Q: What is the target, and where on it does the binder sit?

A: The target is a DNA-binding regulator of the MurR/RpiR family from Rhizobiaceae, a kind of bacterial protein that switches genes on or off; the sequence may be only one domain of it. The site mixes helix residues (H50, Q51, A53, F54, E59, R62, R87, Q91, I94, A95, T97, A98) with loop residues (H48, M55, T56). So it offers greasy surface around F54 and I94, with charge nearby at E59, R62 and R87.

Q: And the starting sequences? The binder is a nanobody, and both chains are numbered straight through from their first residue.
Target: MDAHSSQTTNGYPVEPPDSVEGLKALVVSRRLEFPERMRQIGMYAFQHPHQMAFMTIQEIARATGTSASSVHRFAKTFGFDDYTALRRVFQKHIALTARENDGRA
Starting binder: QVQLVESGGGLVQAGGSLTLSCVASGRFDNITMGGWFRQAPGKEREFVAAIIWRGERANYADSVKGRFTISRDDAKNTVYLQMNSLKPEETAVYYCAAVGRGYYSGVTVYKVYWGQGTQVTVSS

Here is the predicted structure of the unmutated complex.
Amino acid sequence: MDAHSSQTTNGYPVEPPDSVEGLKALVVSRRLEFPERMRQIGMYAFQHPHQMAFMTIQEIARATGTSASSVHRFAKTFGFDDYTALRRVFQKHIALTARENDGRA
Amino acid sequence: QVQLVESGGGLVQAGGSLTLSCVASGRFDNITMGGWFRQAPGKEREFVAAIIWRGERANYADSVKGRFTISRDDAKNTVYLQMNSLKPEETAVYYCAAVGRGYYSGVTVYKVYWGQGTQVTVSS
């Protein structure tokens, strides 16, 4: 498993997605390349973006039935330096959707 | 549904302290997490602090660690943000957020609720 390590060792930088939508598209397009734990973390992240924004790496690991190392590796797989960088994408997401959904009624 | 009302904002001198409160009211099943975000003029709303209701585990943005403390009072459905050693760049509208569990057509759903914000102004 899998080509991710080969891509990062190729010397080409991988720019992380800057939105939850971009991350989802990337994960969906490559879902068959990931081990089960990566798919579990991805499914959780997209079903629970609010939890991703508020929870620490240990809490995500517990919620997904994986490990902090697996969650960290998930972040690295998609070009983030660490979990904090991945988490920031979700934090931005909920802040923007709150403004977009703000009552104009 | 859930309504969040922030209070405790105001004008404070640099180096000073403020305590923000966020009272949750209305019809809700369970609050599972609470948090604070802030938005300075011309900037995007940014994460400040979060608290996981169960176990009261807290975490913070790097820029405020050691100076800010988030806490909760379960009996009052209230989340607090103690802000110490305030800096002028922390002038912003501070928004409370809460994540609650709801049920829609028999399915458990998590929703984020937001307050209208409270102004904090830190003078130099």

A: One caution applies throughout: the structures and the binding effects are plausible, but they are computed, not measured. Each trial alters the best design so far.

Q: Trial 1 is I52F/R57S, two changes in CDR2. What happens?

A: I52F/R57S sends computed binding down sharply, so the starting design stays the best. Before, I52 only grazes target F54, M55 and E59, while R57 packs against E59 and forms a salt bridge with it, despite lying near the like-charged R62. Afterwards the model settles on no reliable placement, so no new contacts can be read. Serine carries no charge to pair with E59, which may contribute, but the two changes are not separated.

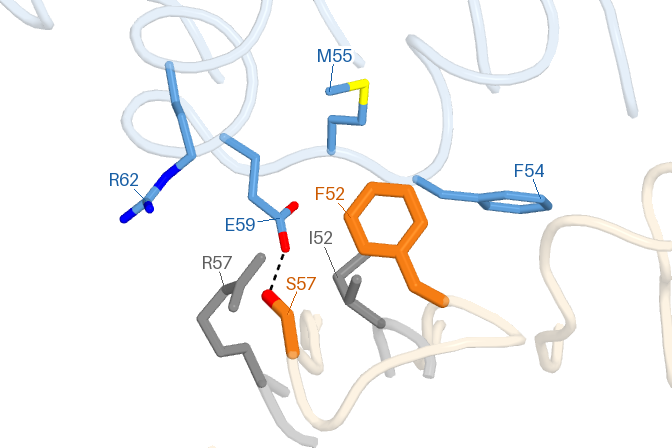
Close-up of I52F/R57S near target F54, M55, E59 and R62, with the old side chains gray, the new ones orange and the target's residues blue. Only one of the repeated predictions is pictured each time, with dashes for its possible hydrogen bonds; some don't hold up in repeat predictions, and the text doesn't count them.

Q: Trial 2 is M33S/I52F, pairing a CDR1 change with one in CDR2. How does it fare?

A: With M33S/I52F, computed binding goes down sharply, and the starting design is kept. M33 had packed on Q51 and F54; S33 instead hydrogen-bonds through its side chain to the backbone of F54. F52 packs on F54, T56 and R87, and binder E56 gains a salt bridge with R87. But the binder shifts, and A50 loses F54, R57 loses its salt bridge with E59, and N59 loses its hydrogen bond to F54. The new contacts probably don't repay those losses.

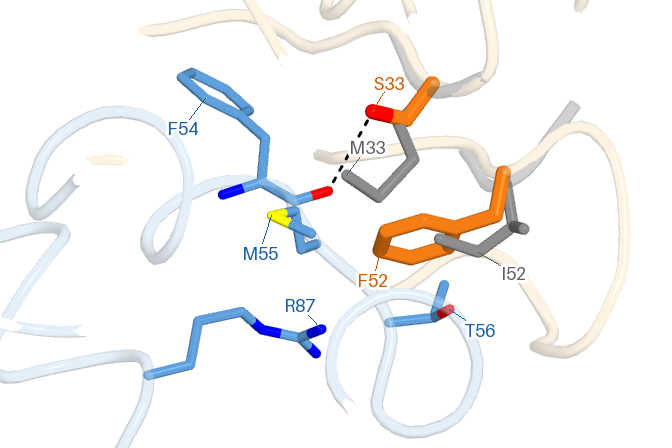
Close-up of I52F/M33S, the old binder laid onto the new pose, with target F54, M55, T56 and R87.

Q: Trial 3 is I52T/Y104S, in CDR2 and CDR3. What does the model say?

A: Computed binding goes down for I52T/Y104S, though not as steeply as in the first two trials; the best design so far is unchanged. T52 keeps only a light touch on E59, and position 104 has no steady target contact before or after. Elsewhere, M33 loses Q51 and R57 loses its salt bridge with E59, while R45 gains one with D102 and A97 packs on F54. Threonine is smaller and more polar than isoleucine, which may weaken the fit, but the pair leaves the cause open.

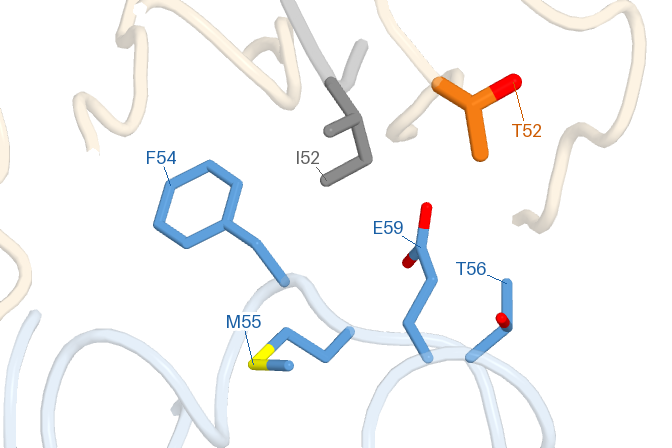
Close-up of I52T with target F54, M55, T56 and E59.

Q: Trial 4 is Y110N, a single change in CDR3. Does it matter?

A: Y110N leaves computed binding about level, so it is not carried forward. Y110 packs on H48 and Q51, whereas N110 only brushes H50. Meanwhile V112 picks up packing on I94, which may offset the lost aromatic contact.

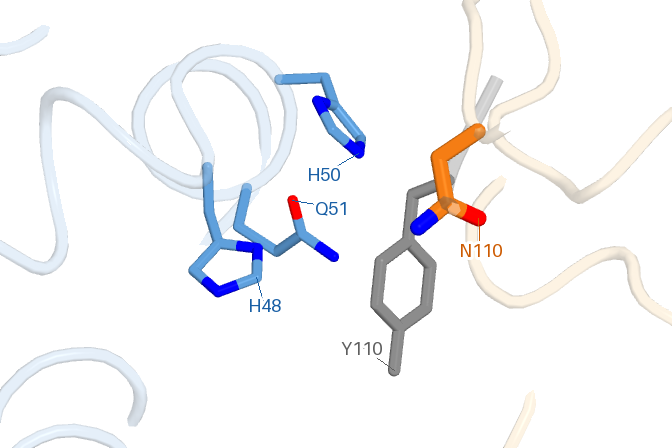
Close-up of Y110N with target H48, H50 and Q51.

Q: Trial 5 is R57G, alone in CDR2. What becomes of the salt bridge?

A: R57G makes computed binding go down sharply, and the starting design remains the best. R57 had packed on E59 and bridged to it; with glycine, the model finds no dependable pose. Glycine has neither the charge nor the reach to replace that contact, a likely reason for the loss. Here the change stands alone, so the drop belongs to position 57.

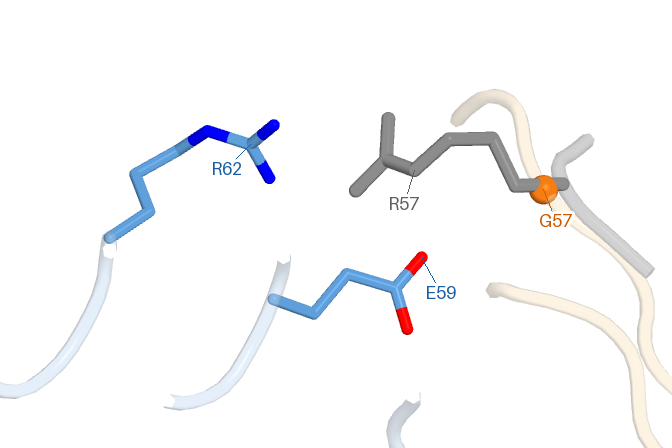
Close-up of R57G, the variant laid onto the earlier design's pose, with target E59 and R62.

Q: Trial 6 is G35H/A50G, at the end of CDR1 and the start of CDR2. What follows?

A: G35H/A50G takes computed binding down by a large margin and is dropped. G35 lightly touches F54 and A50 packs on it; afterwards the binder has no trustworthy placement. Histidine is far bulkier than glycine and may not fit beside F54, though A50G could share the blame.

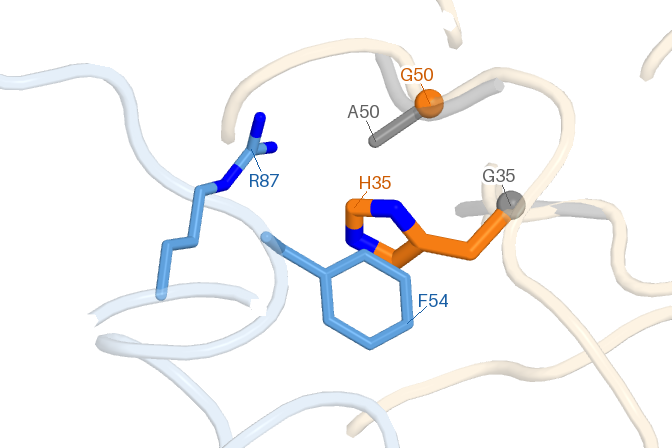
Close-up of G35H/A50G, the variant laid onto the earlier design's pose, with target F54 and R87.

Q: Trial 7 is I52P/N59G, both in CDR2. What is the effect?

A: Computed binding falls steeply with I52P/N59G, so the starting design still leads. N59 had hydrogen-bonded through its side chain to the backbone of F54, hydrogen-bonded to R87 and packed on T56. I52 made only slight contacts. The new pose is too uncertain to read, but G59 has no side chain with which to make those bonds, a probable part of the loss.

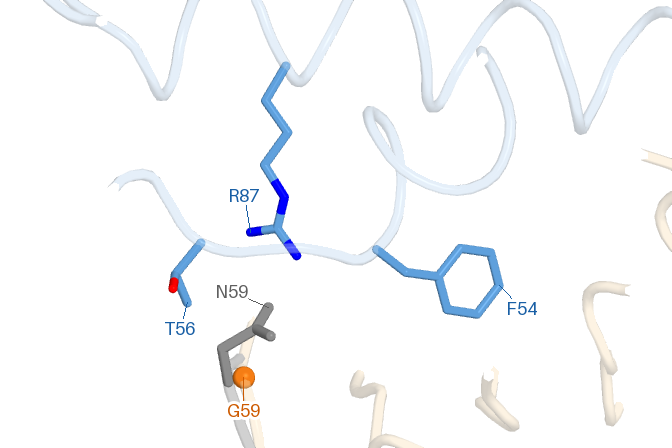
Close-up of N59G, the variant laid onto the earlier design's pose, with target F54, T56 and R87.

Q: Trial 8 is G35D/A97G, in CDR1 and CDR3. How does that go?

A: G35D/A97G brings another large fall in computed binding, and nothing is carried forward. G35 and A97 each touch F54 only lightly, and the variant has no reliable pose. A negative charge next to greasy F54 is a plausible problem, but A97G is not tested apart from it.

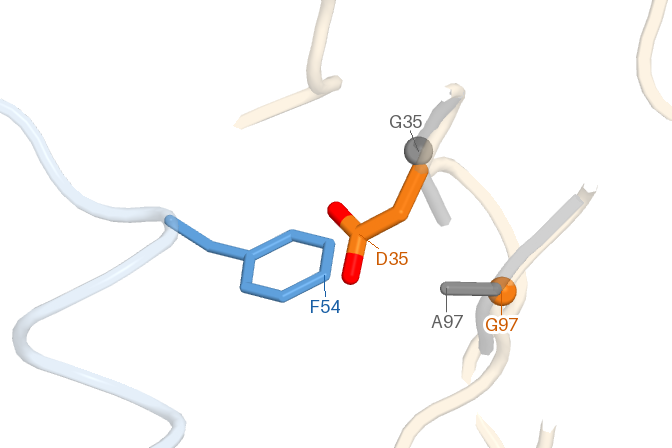
Close-up of G35D/A97G, the variant laid onto the earlier design's pose, with target F54.

Q: Trial 9 is A97W/V112T, both in CDR3. What changes?

A: A97W/V112T also drives computed binding down sharply; the starting design stays in place. A97 had grazed F54 and V112 had packed on H50, and neither contact can be traced in a model this uncertain. Tryptophan is much larger than alanine and may crowd F54, though V112T might also contribute.

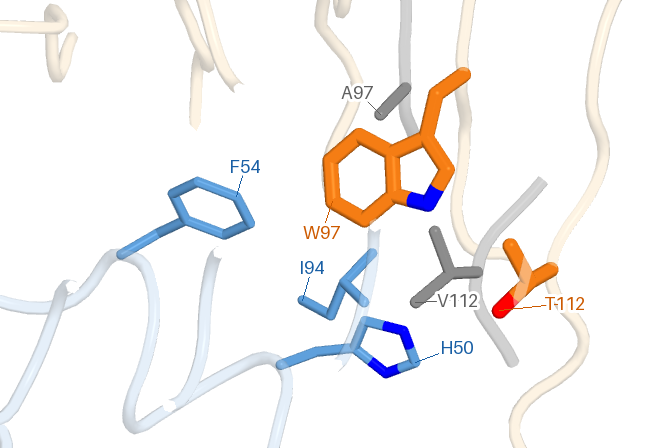
Close-up of A97W/V112T with target H50, F54 and I94.

Q: Trial 10 is V99I/K111R, again in CDR3. Where does it land?

A: With V99I/K111R, computed binding goes up, and this becomes the best design so far. V99 packs on H50 and F54; I99 keeps both and adds Q51. Position 111 has no steady target contact in either form, and V112 gains packing on I94. The slightly larger greasy side chain at 99 probably fills the site better, but the pair doesn't prove which change helps.

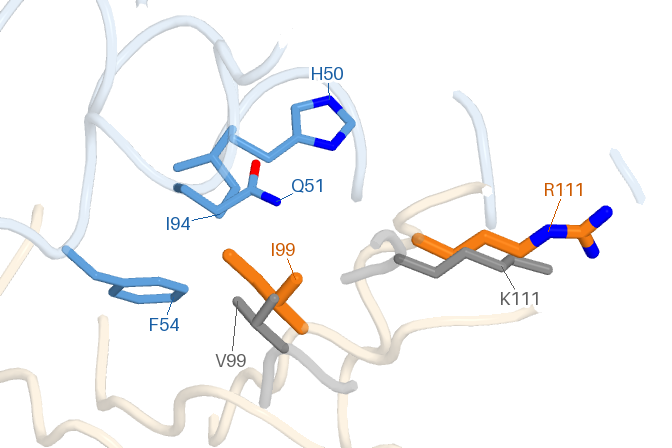
Close-up of V99I/K111R with target H50, Q51, F54 and I94.

Q: Trial 11 is G34M, a CDR1 change on that new design. What does it do?

A: G34M sends computed binding down sharply, so the V99I/K111R design is kept. G34 lightly touches F54, but M34 has no steady target contact. Around it, M33 loses M55, and F47 trades R87 for F54. Methionine's extra bulk may disturb the loop, as the direct contacts alone hardly account for so large a drop.

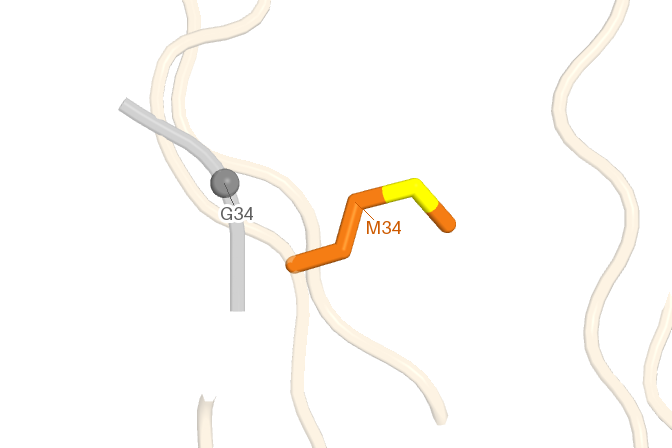
Close-up of G34M, with no target residue close enough to be drawn.

Q: Trial 12 is I52T/V112D, in CDR2 and CDR3. What results?

A: I52T/V112D costs a great deal of computed binding, and the best design so far stands. In that design I52 packs on E59, and V112 on H50 and I94. The variant gives no pose worth reading. Aspartate puts a charge where valine met greasy I94, a likely strain, but I52T is changed too.

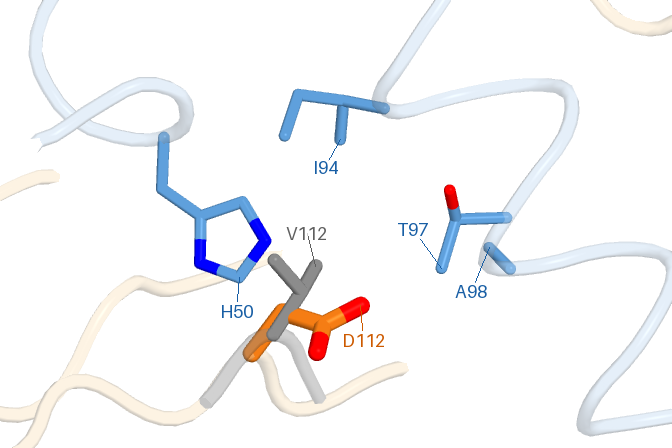
Close-up of V112D with target H50, I94, T97 and A98.

Q: Trial 13 is V112D by itself. What does that show?

A: V112D alone makes computed binding go down, but less severely than with I52T, so threonine at 52 plausibly adds harm. The best design is unchanged. D112 gives up H50 and I94 for a salt bridge with R87, and the binder takes a different pose. The new charge pairing apparently doesn't make up for the lost packing.

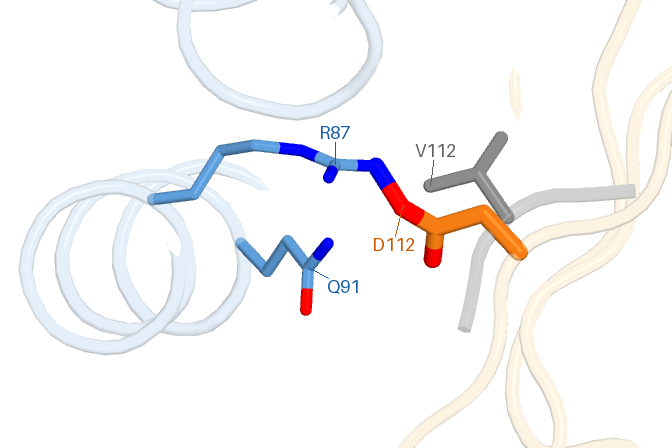
Close-up of V112D, the old binder laid onto the new pose, with target R87 and Q91.

Q: Trial 14 is S105G, a single CDR3 change. Any effect?

A: S105G makes computed binding go up, and it joins V99I/K111R in the best design so far. Neither serine nor glycine has a steady target contact here, so the contacts don't explain the gain.

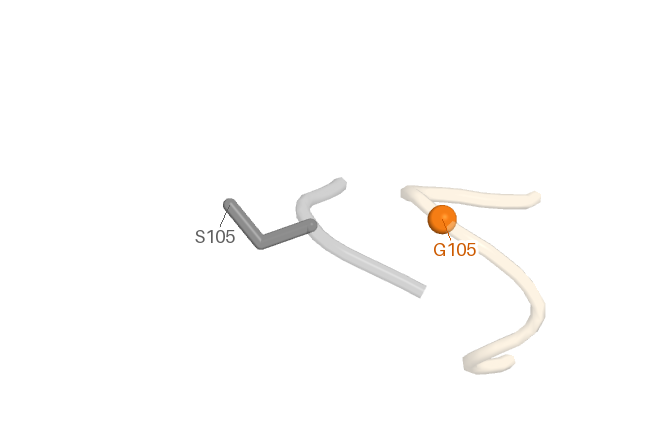
Close-up of S105G, with no target residue close enough to be drawn.

Q: Trial 15 is G55S/V112D, in CDR2 and CDR3. How does it compare?

A: G55S/V112D pushes computed binding down sharply, leaving the S105G design as the best. G55 had no steady target contact, while V112 packed on H50 and I94. No reliable pose remains to show what replaces them. Losing a greasy contact to a charge again fits the fall, while the part played by G55S is unclear.

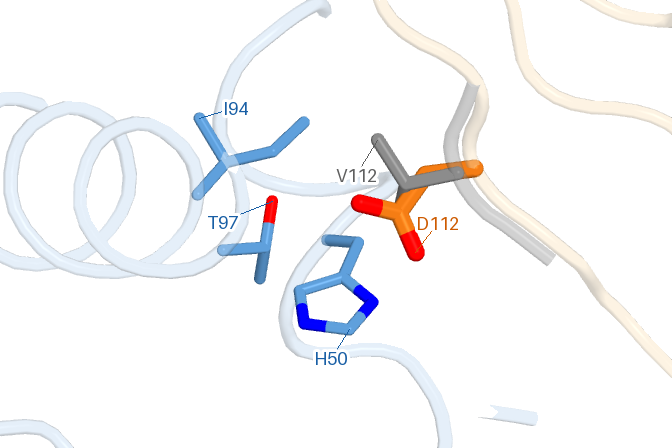
Close-up of V112D, the variant laid onto the earlier design's pose, with target H50, I94 and T97.

Q: Trial 16 is I99N/Y110H, both in CDR3. What happens there?

A: I99N/Y110H lowers computed binding sharply and is not carried forward. I99 had packed on H50, Q51 and F54, but N99 keeps only F54. Y110 had packed on H48 and Q51, and H110 merely skims H48 and H50. Polar asparagine is probably a poor substitute for isoleucine here, though the changes came together.

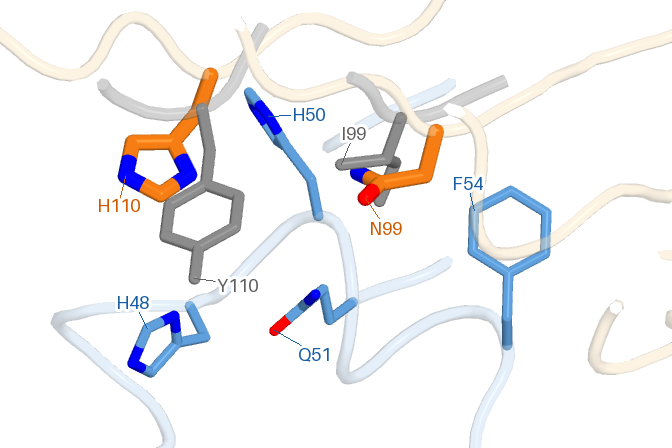
Close-up of I99N/Y110H with target H48, H50, Q51 and F54.

Q: Which design comes out best overall?

A: It is the starting nanobody with V99I, S105G and K111R, and its computed binding is up by a large margin over the start. The model is confident of its interface.
Final binder: QVQLVESGGGLVQAGGSLTLSCVASGRFDNITMGGWFRQAPGKEREFVAAIIWRGERANYADSVKGRFTISRDDAKNTVYLQMNSLKPEETAVYYCAAIGRGYYGGVTVYRVYWGQGTQVTVSS

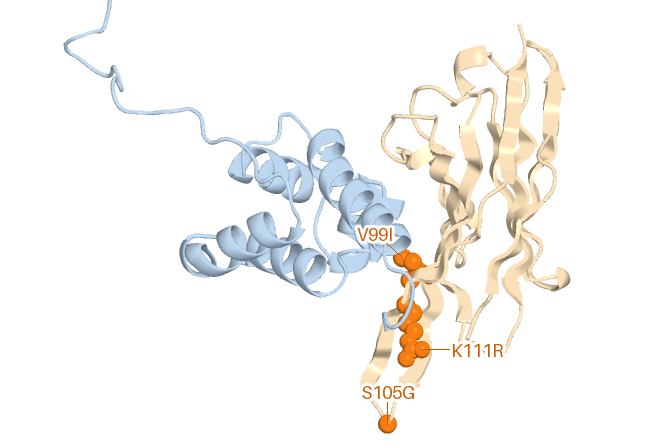
The whole final complex, with the target pale blue, the binder pale orange and the side chains that differ from the start as orange spheres.

Q: So what does this target want from a binder?

A: The predictions favor a greasy center with a few well-placed polar contacts. Around F54, they favor isoleucine at 99, M33 and small A50, though changes at all three were tested only in pairs. V112 should stay greasy to meet H50 and I94: aspartate lowers computed binding even alone. The framework adds F37, F47 and W114 against the I94 side of the site, all untested by change.

At the edge, R57 should keep its positive charge for E59; losing it alone is costly. N59 suits the F54 backbone and R87, though its only test was paired. I52 is best left alone, since phenylalanine, threonine and proline all came with losses, always alongside another change. Y110 is more forgiving, as asparagine alone costs nothing.

What to avoid is bulk at G34, and probably bulk or charge at G35. A97 also looks best left small, with less certainty. Finally, S105G is a reminder that a position without target contact can still matter, even when the contacts don't say why.